The antibody Fv described here covered a surface of a Nocardia copper-binding protein made mostly of loops, with a short helical stretch. Small polar residues and exposed backbone lay among hydrophobic and charged side chains.

Target: MTPRRGWGTKRQALTTLAALSALALAACSSGGGDPGAATDRESAITSSPGNSTQIAVSENEFSINIANPPSTAGAYTFVVENSGSVSHDLAIEGPGVESRRTPRIERGESGELAVDLEPGTYTLWCSVGNHRELGMSTEIIVS

Starting Fv: VH: QVQLVQSGAEVKKPGASVKVSCKASGYTFTDYIIHWVRQAPGQGLEWMGYIYPGPFDTKYNEKFRGKATMTSDTSASTAYMELSSLRSDDTAVYYCARFDLEIVAMDYWGQGTTVTVSS VL: DIVMTQSPSTLSASVGDRVTITCKASQDIKSFLAWYQQKPGKAPKLLISDASTLQSGVPSRFSGSGSGTEFTLTISSLQPDDFATYFCQQNLTGQGTFGQGTKLEIK

The two are predicted to dock like this:
């Protein structure tokens, strides 16, 4: 099995961008803080007071699956799992929400999108490539 | 190295059928769409349809619905296109092409299969 | 269905000329347009994806531009190796519709 050839040239292009990230590495290792950060793990891990309802979303090629969609107005966090083979995202538009979206979600990873929903119809879609036109678009109705 | 190798040239009589194969290598077959494209002698490229082997999804150009049948064998990393009830105007070169969903284009093509339909 | 119309159908030019081929879509396809080169007896080769992204190994004299309904492929200085037929293709829908092609002849 021969190794792929093209990945080396793409790393050259990313290396120029990574030069700025290397400065962040130095900031990360400034380490004047507590190595005792381990003690924080056992106390209040998810200290978000839970003012938003979490909505599980699963995406693959080419569907968006929401088992329990929002039905009433309120604060929500969409938790989007990419169970497919290519990258996806979740975009949403509707009353009070103008084209909000997750970052790109690589295969096997998750992303979150917090929004406040008003009564009305919301469109959700994947904005990666032509995935919307392939079937990654759905609506939810909030009352 | 990504490669699509198609079956060899076919000469058929009107009314017969032909099944063209497209064997993929060098990538995960079920992660990419395979399109079929025809080119009649001296003519341009005409999209026929696609198969997405992973989810087993197909889409046909309406012109070829009922004429072409696209299938795949994931264990053999091979896509197929069968043409039925062949006519002389089905004479063409038939290509398979891999579609990359990230760049939204056909990045690798098979070498083409010439199908000649004559009495 | 989306119709892709290329112009011109045939283009004659000399080595060193700047050549431009136009592709028009019957409706907005955003940037989902690809350009392919096909030499006689050969399969098409991808040159440009996403309207303007040059593929690895394609000479830098090739460039693409446009969005929406109007797109161009430019060869800045025509070389003998550029004799071919060029096709645009919309990829907004799953259908992958091609233009009718532009045959580039060198004189």
């Amino acid at each position: 099995m021969t190794p792929r050839r093209g990945w080396g040239t793409k790393r050259q292009a990313l290396t120029t961008l990574a030069a700025l990230s290397a400065l962040a590495l130095a900031a990360c290792s400034s380490g004047g803080g507590d190595p005792g950060a381990a003690t924080d793990r056992e106390s209040a891990i998810t200290s978000s007071p839970g003012n938003s309802t979490q909505i599980a979303v699963s995406e693959n090629e080419f569907s968006i699956n929401i088992a329990n969609p929002p039905s009433t107005a309120g604060a929500y966090t969409f938790v989007v799992e990419n169970s497919g083979s290519v990258s996806h995202d979740l975009a949403i538009e509707g009353p009070g929400v103008e084209s909000r979206r997750t970052p790109r979600i690589e295969r096997g990873e998750s992303g979150e999108l917090a929004v406040d929903l008003e009564p009305g119809t919301y469109t959700l879609w994947c904005s990666v490539g032509n995935h919307r036109e392939l079937g990654m678009s759905t609506e939810i109705i909030v009352s | 190295q990504v490669q699509l190798v198609q079956s060899g040239a076919e000469v058929k009589k009107p009314g017969a059928s032909v099944k063209v194969s497209c064997k993929a290598s060098g990538y995960t077959f079920t992660d990419y769409i395979i399109h079929w494209v025809r080119q009649a002698p001296g003519q341009g490229l005409e999209w026929m349809g696609y198969i997405y082997p992973g989810p087993f999804d197909t889409k046909y150009n309406e012109k070829f619905r009922g004429k072409a049948t696209m299938t795949s064998d994931t264990s053999a990393s091979t896509a197929y296109m069968e043409l039925s009830s062949l006519r002389s105007d089905d004479t063409a070169v038939y290509y398979c092409a891999r579609f990359d969903l990230e760049i939204v284009a056909m990045d690798y093509w098979g070498q083409g299969t010439t199908v000649t339909v004559s009495s | 269905d989306i119709v892709m119309t290329q112009s011109p159908s045939t283009l004659s030019a000399s080595v060193g000329d700047r050549v431009t081929i136009t592709c028009k879509a019957s409706q907005d396809i955003k940037s989902f347009l690809a350009w392919y080169q096909q030499k006689p007896g050969k399969a098409p080769k991808l040159l440009i994806s996403d309207a303007s992204t040059l593929q690895s190994g394609v000479p830098s004299r090739f460039s693409g531009s446009g969005s929406g309904t109007e797109f161009t492929l430019t060869i800045s200085s025509l070389q003998p190796d550029d004799f071919a037929t060029y096709f645009c293709q919309q990829n907004l829908t799953g259908q992958g519709t091609f233009g009718q092609g532009t045959k580039l002849e060198i004189k």

Heavy- and light-chain residues carry the prefixes H: and L:, target residues carry none, and numbering is sequential along each chain. The heavy chain reached E61, F62, S85 to S87, R104 and R107, the light chain reached E133, and both met G129 and N130. All structures and outcomes were computed, and none was tested experimentally.

## Candidate 1: L:92

The starting design served as the first lead. Its CDR-L3 leucine, resting against E133, underwent the substitution L to K at position L:92. This was predicted to weaken binding and was dropped. No reliable pose emerged, so the contacts could not explain why a positive charge near glutamate failed to help.

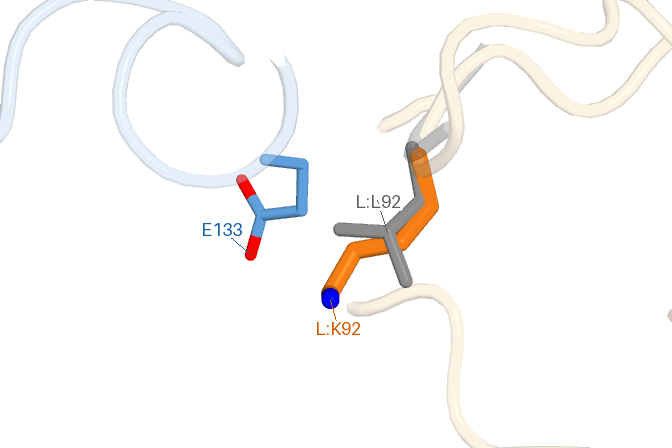
L to K at position L:92 beside E133, overlaid on the lead's pose, with the old side chain gray, the new one orange and the target blue. Each close-up shows one of several predicted models, with close polar atoms joined by dashes; some don't hold up in repeat predictions, and the text doesn't count them.

## Candidate 2: L:91

N to Q at position L:91 lengthened a CDR-L3 residue whose backbone hydrogen-bonded to N130. The candidate scored below the current lead and was set aside. Its placement was uncertain, but the longer side chain may have fitted the loop poorly.

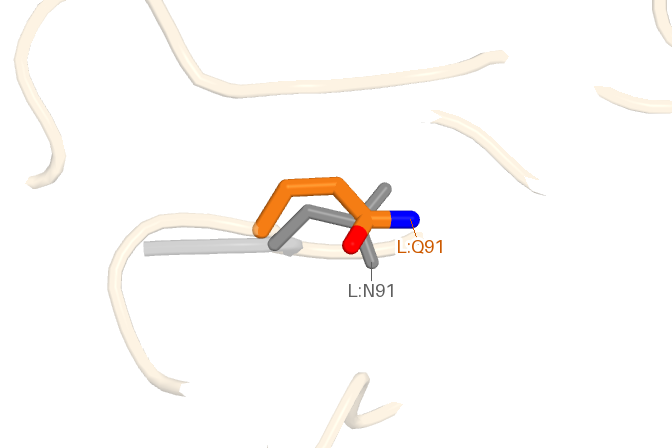
N to Q at position L:91, overlaid on the lead's pose.

## Candidate 3: H:101 and L:92

L to I at position H:101, in CDR-H3, accompanied L to R at position L:92. The former leucine lay against F62 and V86, the latter against E133. The pair underperformed in silico and was discarded. No dependable pose resulted, and neither substitution could be blamed alone, although the outcome echoed that of lysine at L:92.

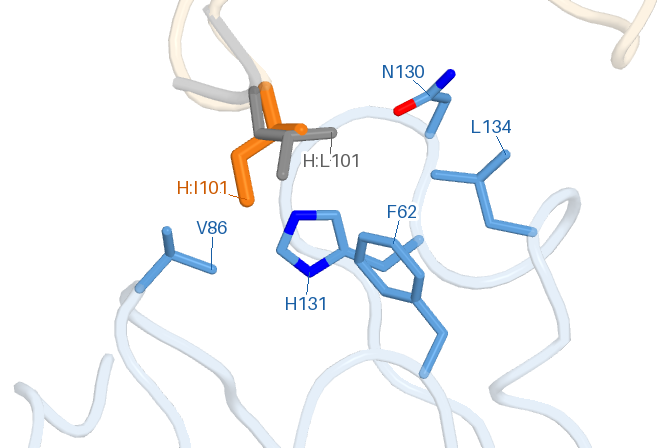
L to I at position H:101, overlaid on the lead's pose, with F62, V86, N130, H131 and L134.

## Candidate 4: L:91

N to V at position L:91 replaced the asparagine whose backbone bonded to N130. The substitution was predicted to be neutral and was not retained. Valine preserved that bond, and the H:L101 backbone gained one to H131. Given the glutamine result, compactness probably mattered more here than an amide group.

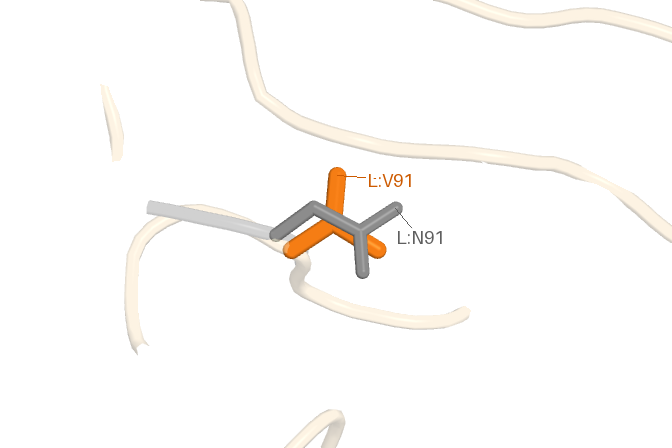
N to V at position L:91.

## Candidate 5: L:30

K to G at position L:30 removed a CDR-L1 side chain that formed a salt bridge with E133. The candidate scored about level with the current lead, which stayed. Glycine made no lasting contact, suggesting that the bridge contributed little, as is common for charge pairs exposed to water.

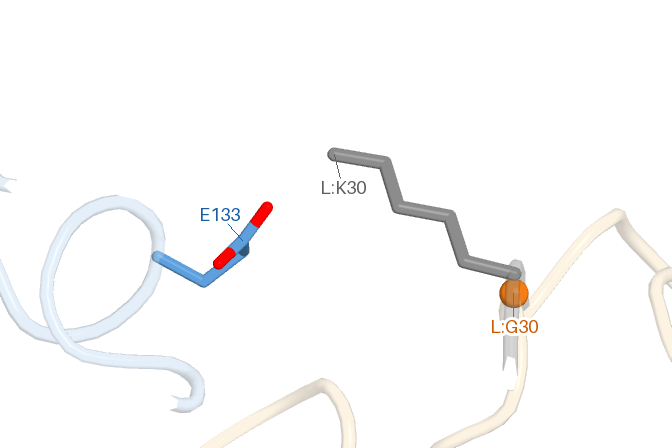
K to G at position L:30, with E133.

## Candidate 6: L:93

T to N at position L:93 altered a CDR-L3 residue that only grazed N130. Predicted to be deleterious, it was left behind. The complex could not be modelled with confidence; threonine's branched side chain may have helped shape the loop.

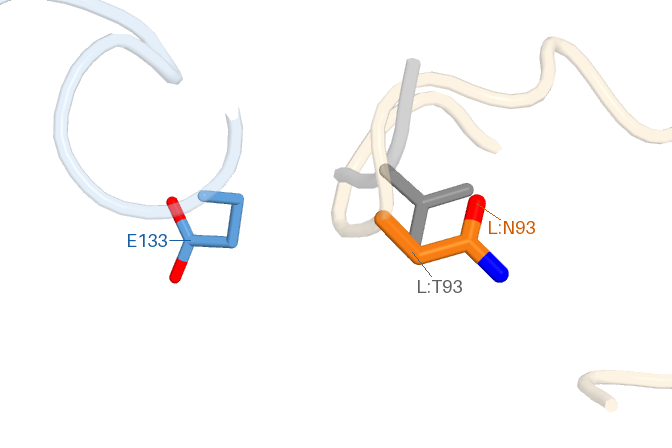
T to N at position L:93, overlaid on the lead's pose, with E133.

## Candidate 7: H:56

F to D at position H:56 exchanged a CDR-H2 ring, which had no persistent target contact, for a small acid. The candidate outperformed the start in silico and became the current lead. Aspartate made no persistent contact either, but the pose shifted: the H:L101 backbone bonded to H131, and L:F32 met E133. The benefit was presumably indirect.

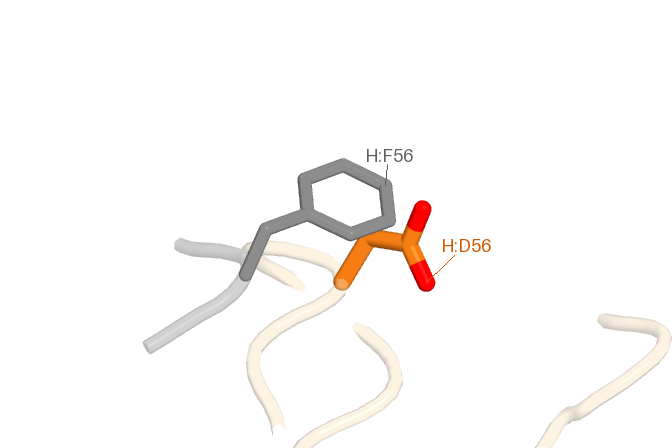
F to D at position H:56.

## Candidate 8: H:31 and H:55

D to Q at position H:31 came with P to N at position H:55. The CDR-H1 aspartate had formed a salt bridge with R107, while the CDR-H2 proline lacked a stable contact. Together they were predicted to strengthen binding, and both were carried forward.

H:Q31 lay against S85 and hydrogen-bonded to its backbone, and H:N55 bonded to the backbone of E61. In the shifted pose, H:Y52 bonded to E61 but left F62, H:L101 gained packing against V86, and H:E102 lost its bond to the S87 backbone. Amides plausibly suited the exposed loop backbone, though this comparison could not divide the credit.

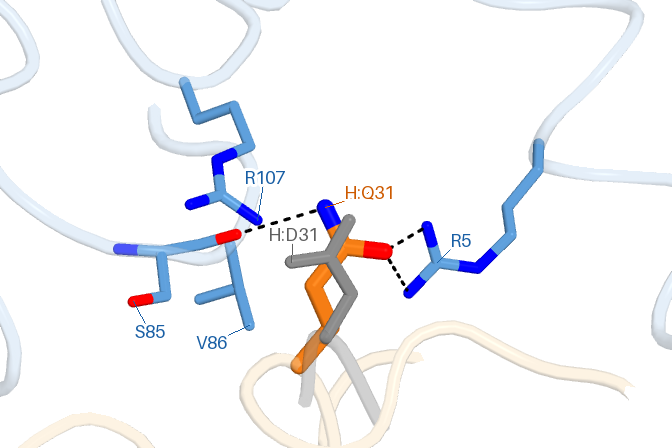
D to Q at position H:31, with R5, S85, V86 and R107.

## Candidate 9: H:55

N to L at position H:55 removed the amide bonded to the E61 backbone. The candidate scored below the current lead, so asparagine stayed. The pose moved, leucine rested against E61, and H:Y52 regained F62. Packing apparently could not replace the hydrogen bond.

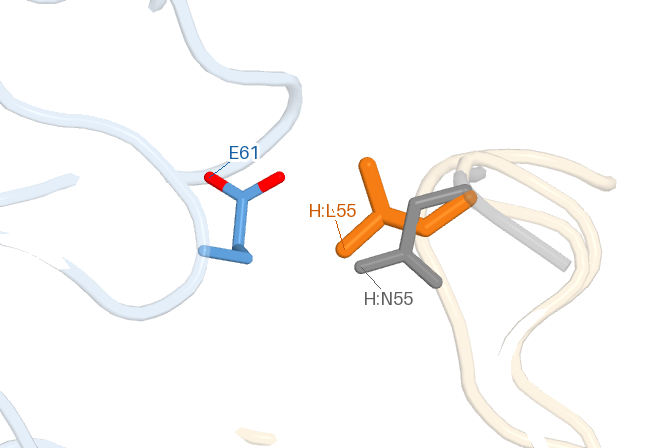
N to L at position H:55 beside E61, with the lead overlaid on the new pose.

## Candidate 10: L:32 and L:95

F to Y at position L:32 was combined with Q to L at position L:95. The CDR-L1 ring covered G129, N130 and E133, whereas the CDR-L3 glutamine had no regular target partner. The pair was predicted to weaken binding greatly and was rejected.

In an altered pose, tyrosine touched only G129, hydrogen-bonding to its backbone, and leucine found no partner. The hydroxyl may have displaced the ring, but leucine could also have disturbed its own loop.

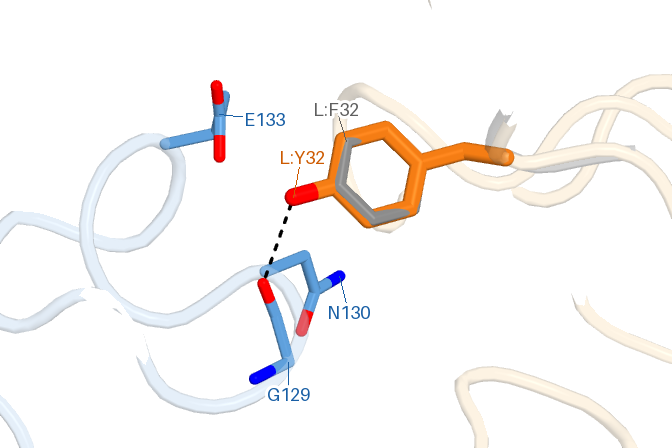
F to Y at position L:32 near G129, N130 and E133, with the lead overlaid on the new pose.

## Candidate 11: H:52

Y to F at position H:52 removed the hydroxyl from a CDR-H2 residue that touched and hydrogen-bonded to E61. Predicted binding was essentially unchanged, and tyrosine stayed. Phenylalanine lay against E61 and V86, suggesting that ring packing mattered more than the hydroxyl.

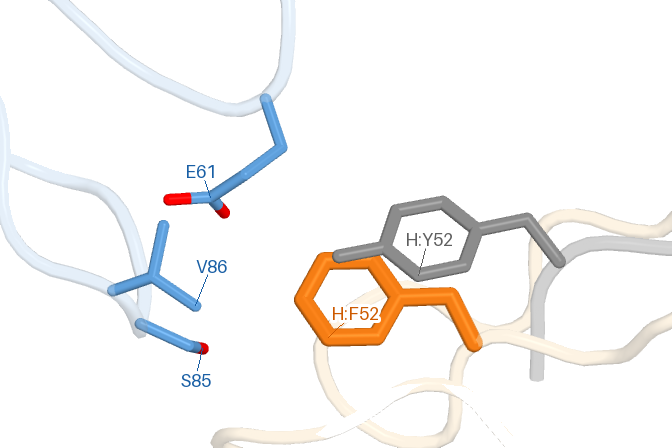
Y to F at position H:52, with E61, S85 and V86.

## Candidate 12: H:31

Q to D at position H:31 restored the starting residue where glutamine lay against S85 and bonded to its backbone. The reversal scored far below the current lead and was dropped.

Aspartate still touched and bonded to S85 and recovered the R107 salt bridge, but the backbone bond vanished, the pose shifted, and H:E102 left V128. This isolated the value of glutamine, whose longer, neutral side chain probably reached the backbone more comfortably.

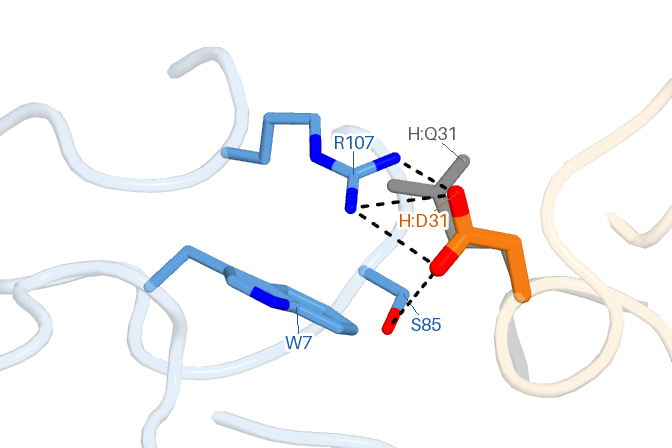
Q to D at position H:31 near W7, S85 and R107, with the lead overlaid on the new pose.

## Candidate 13: H:54

G to F at position H:54 put a ring where a CDR-H2 glycine had merely brushed S85. The substitution was predicted to be beneficial and joined the current lead.

Phenylalanine covered G84 and S85. As the pose adjusted, H:Y52 and the H:T30 backbone hydrogen-bonded to S85, and H:Y52 returned to F62. The small target residues probably left room for a flat ring against their backbone.

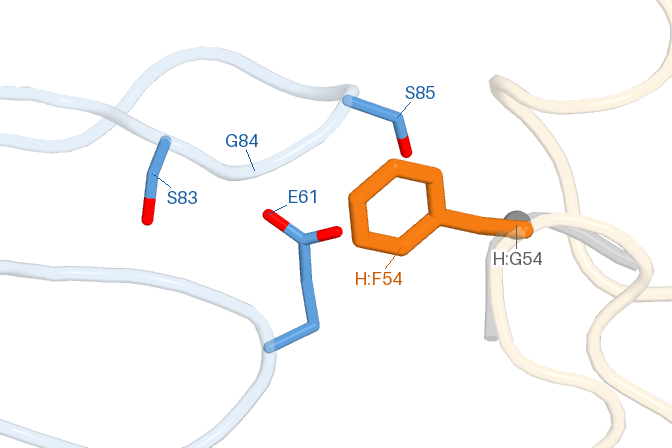
G to F at position H:54 near E61, S83, G84 and S85, with the previous lead overlaid on the new pose.

## Candidate 14: H:104 and L:94

V to L at position H:104 accompanied G to L at position L:94. The CDR-H3 valine sat against G129 and N130, and the CDR-L3 glycine skimmed N130 and L134. The candidate underperformed severely in silico and was not kept.

H:L104 retained valine's partners and L:L94 reached L134, but the pose changed, separating H:Y52 from F62, H:E102 from V128 and L:T93 from E133. Added bulk at either position may have pushed the Fv out of register.

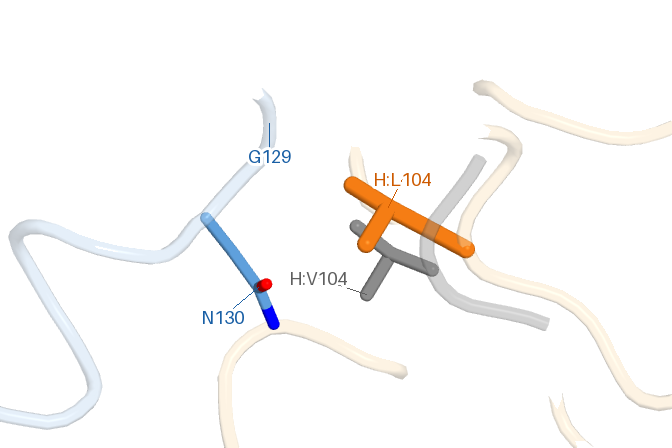
V to L at position H:104, with G129 and N130.

## What the predictions favored

Candidate 13 was the best design and scored far above the start, carrying H:Q31, H:F54, H:N55 and H:D56.

Final Fv: VH: QVQLVQSGAEVKKPGASVKVSCKASGYTFTQYIIHWVRQAPGQGLEWMGYIYPFNDDTKYNEKFRGKATMTSDTSASTAYMELSSLRSDDTAVYYCARFDLEIVAMDYWGQGTTVTVSS VL: DIVMTQSPSTLSASVGDRVTITCKASQDIKSFLAWYQQKPGKAPKLLISDASTLQSGVPSRFSGSGSGTEFTLTISSLQPDDFATYFCQQNLTGQGTFGQGTKLEIK

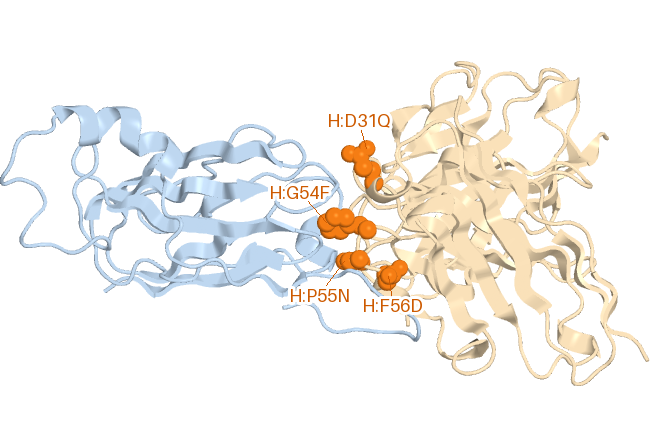
The final complex, with the target pale blue, the binder pale orange and side chains differing from the start as orange spheres.

The predictions favored amides at H:31 and H:55 to bond with the S85 and E61 backbones, a ring at H:54 over G84 and S85, either tyrosine or phenylalanine at H:52, and aspartate over phenylalanine at H:56. The rest of the modelled interface rested on hydrophobic H:L101 against F62 and V86, acidic H:E102 paired with R104, and H:V104 and L:F32 over G129 and N130, although none of these was varied alone.

No light-chain substitution improved predicted binding, though glycine at L:30 and valine at L:91 were tolerated. The predictions disfavored aspartate at H:31, leucine at H:55, glutamine at L:91, lysine at L:92 and asparagine at L:93, as well as the paired substitutions at H:101 and L:92, L:32 and L:95, and H:104 and L:94. Overall, they favored a close fit to the target's loop backbone over additional charge pairs.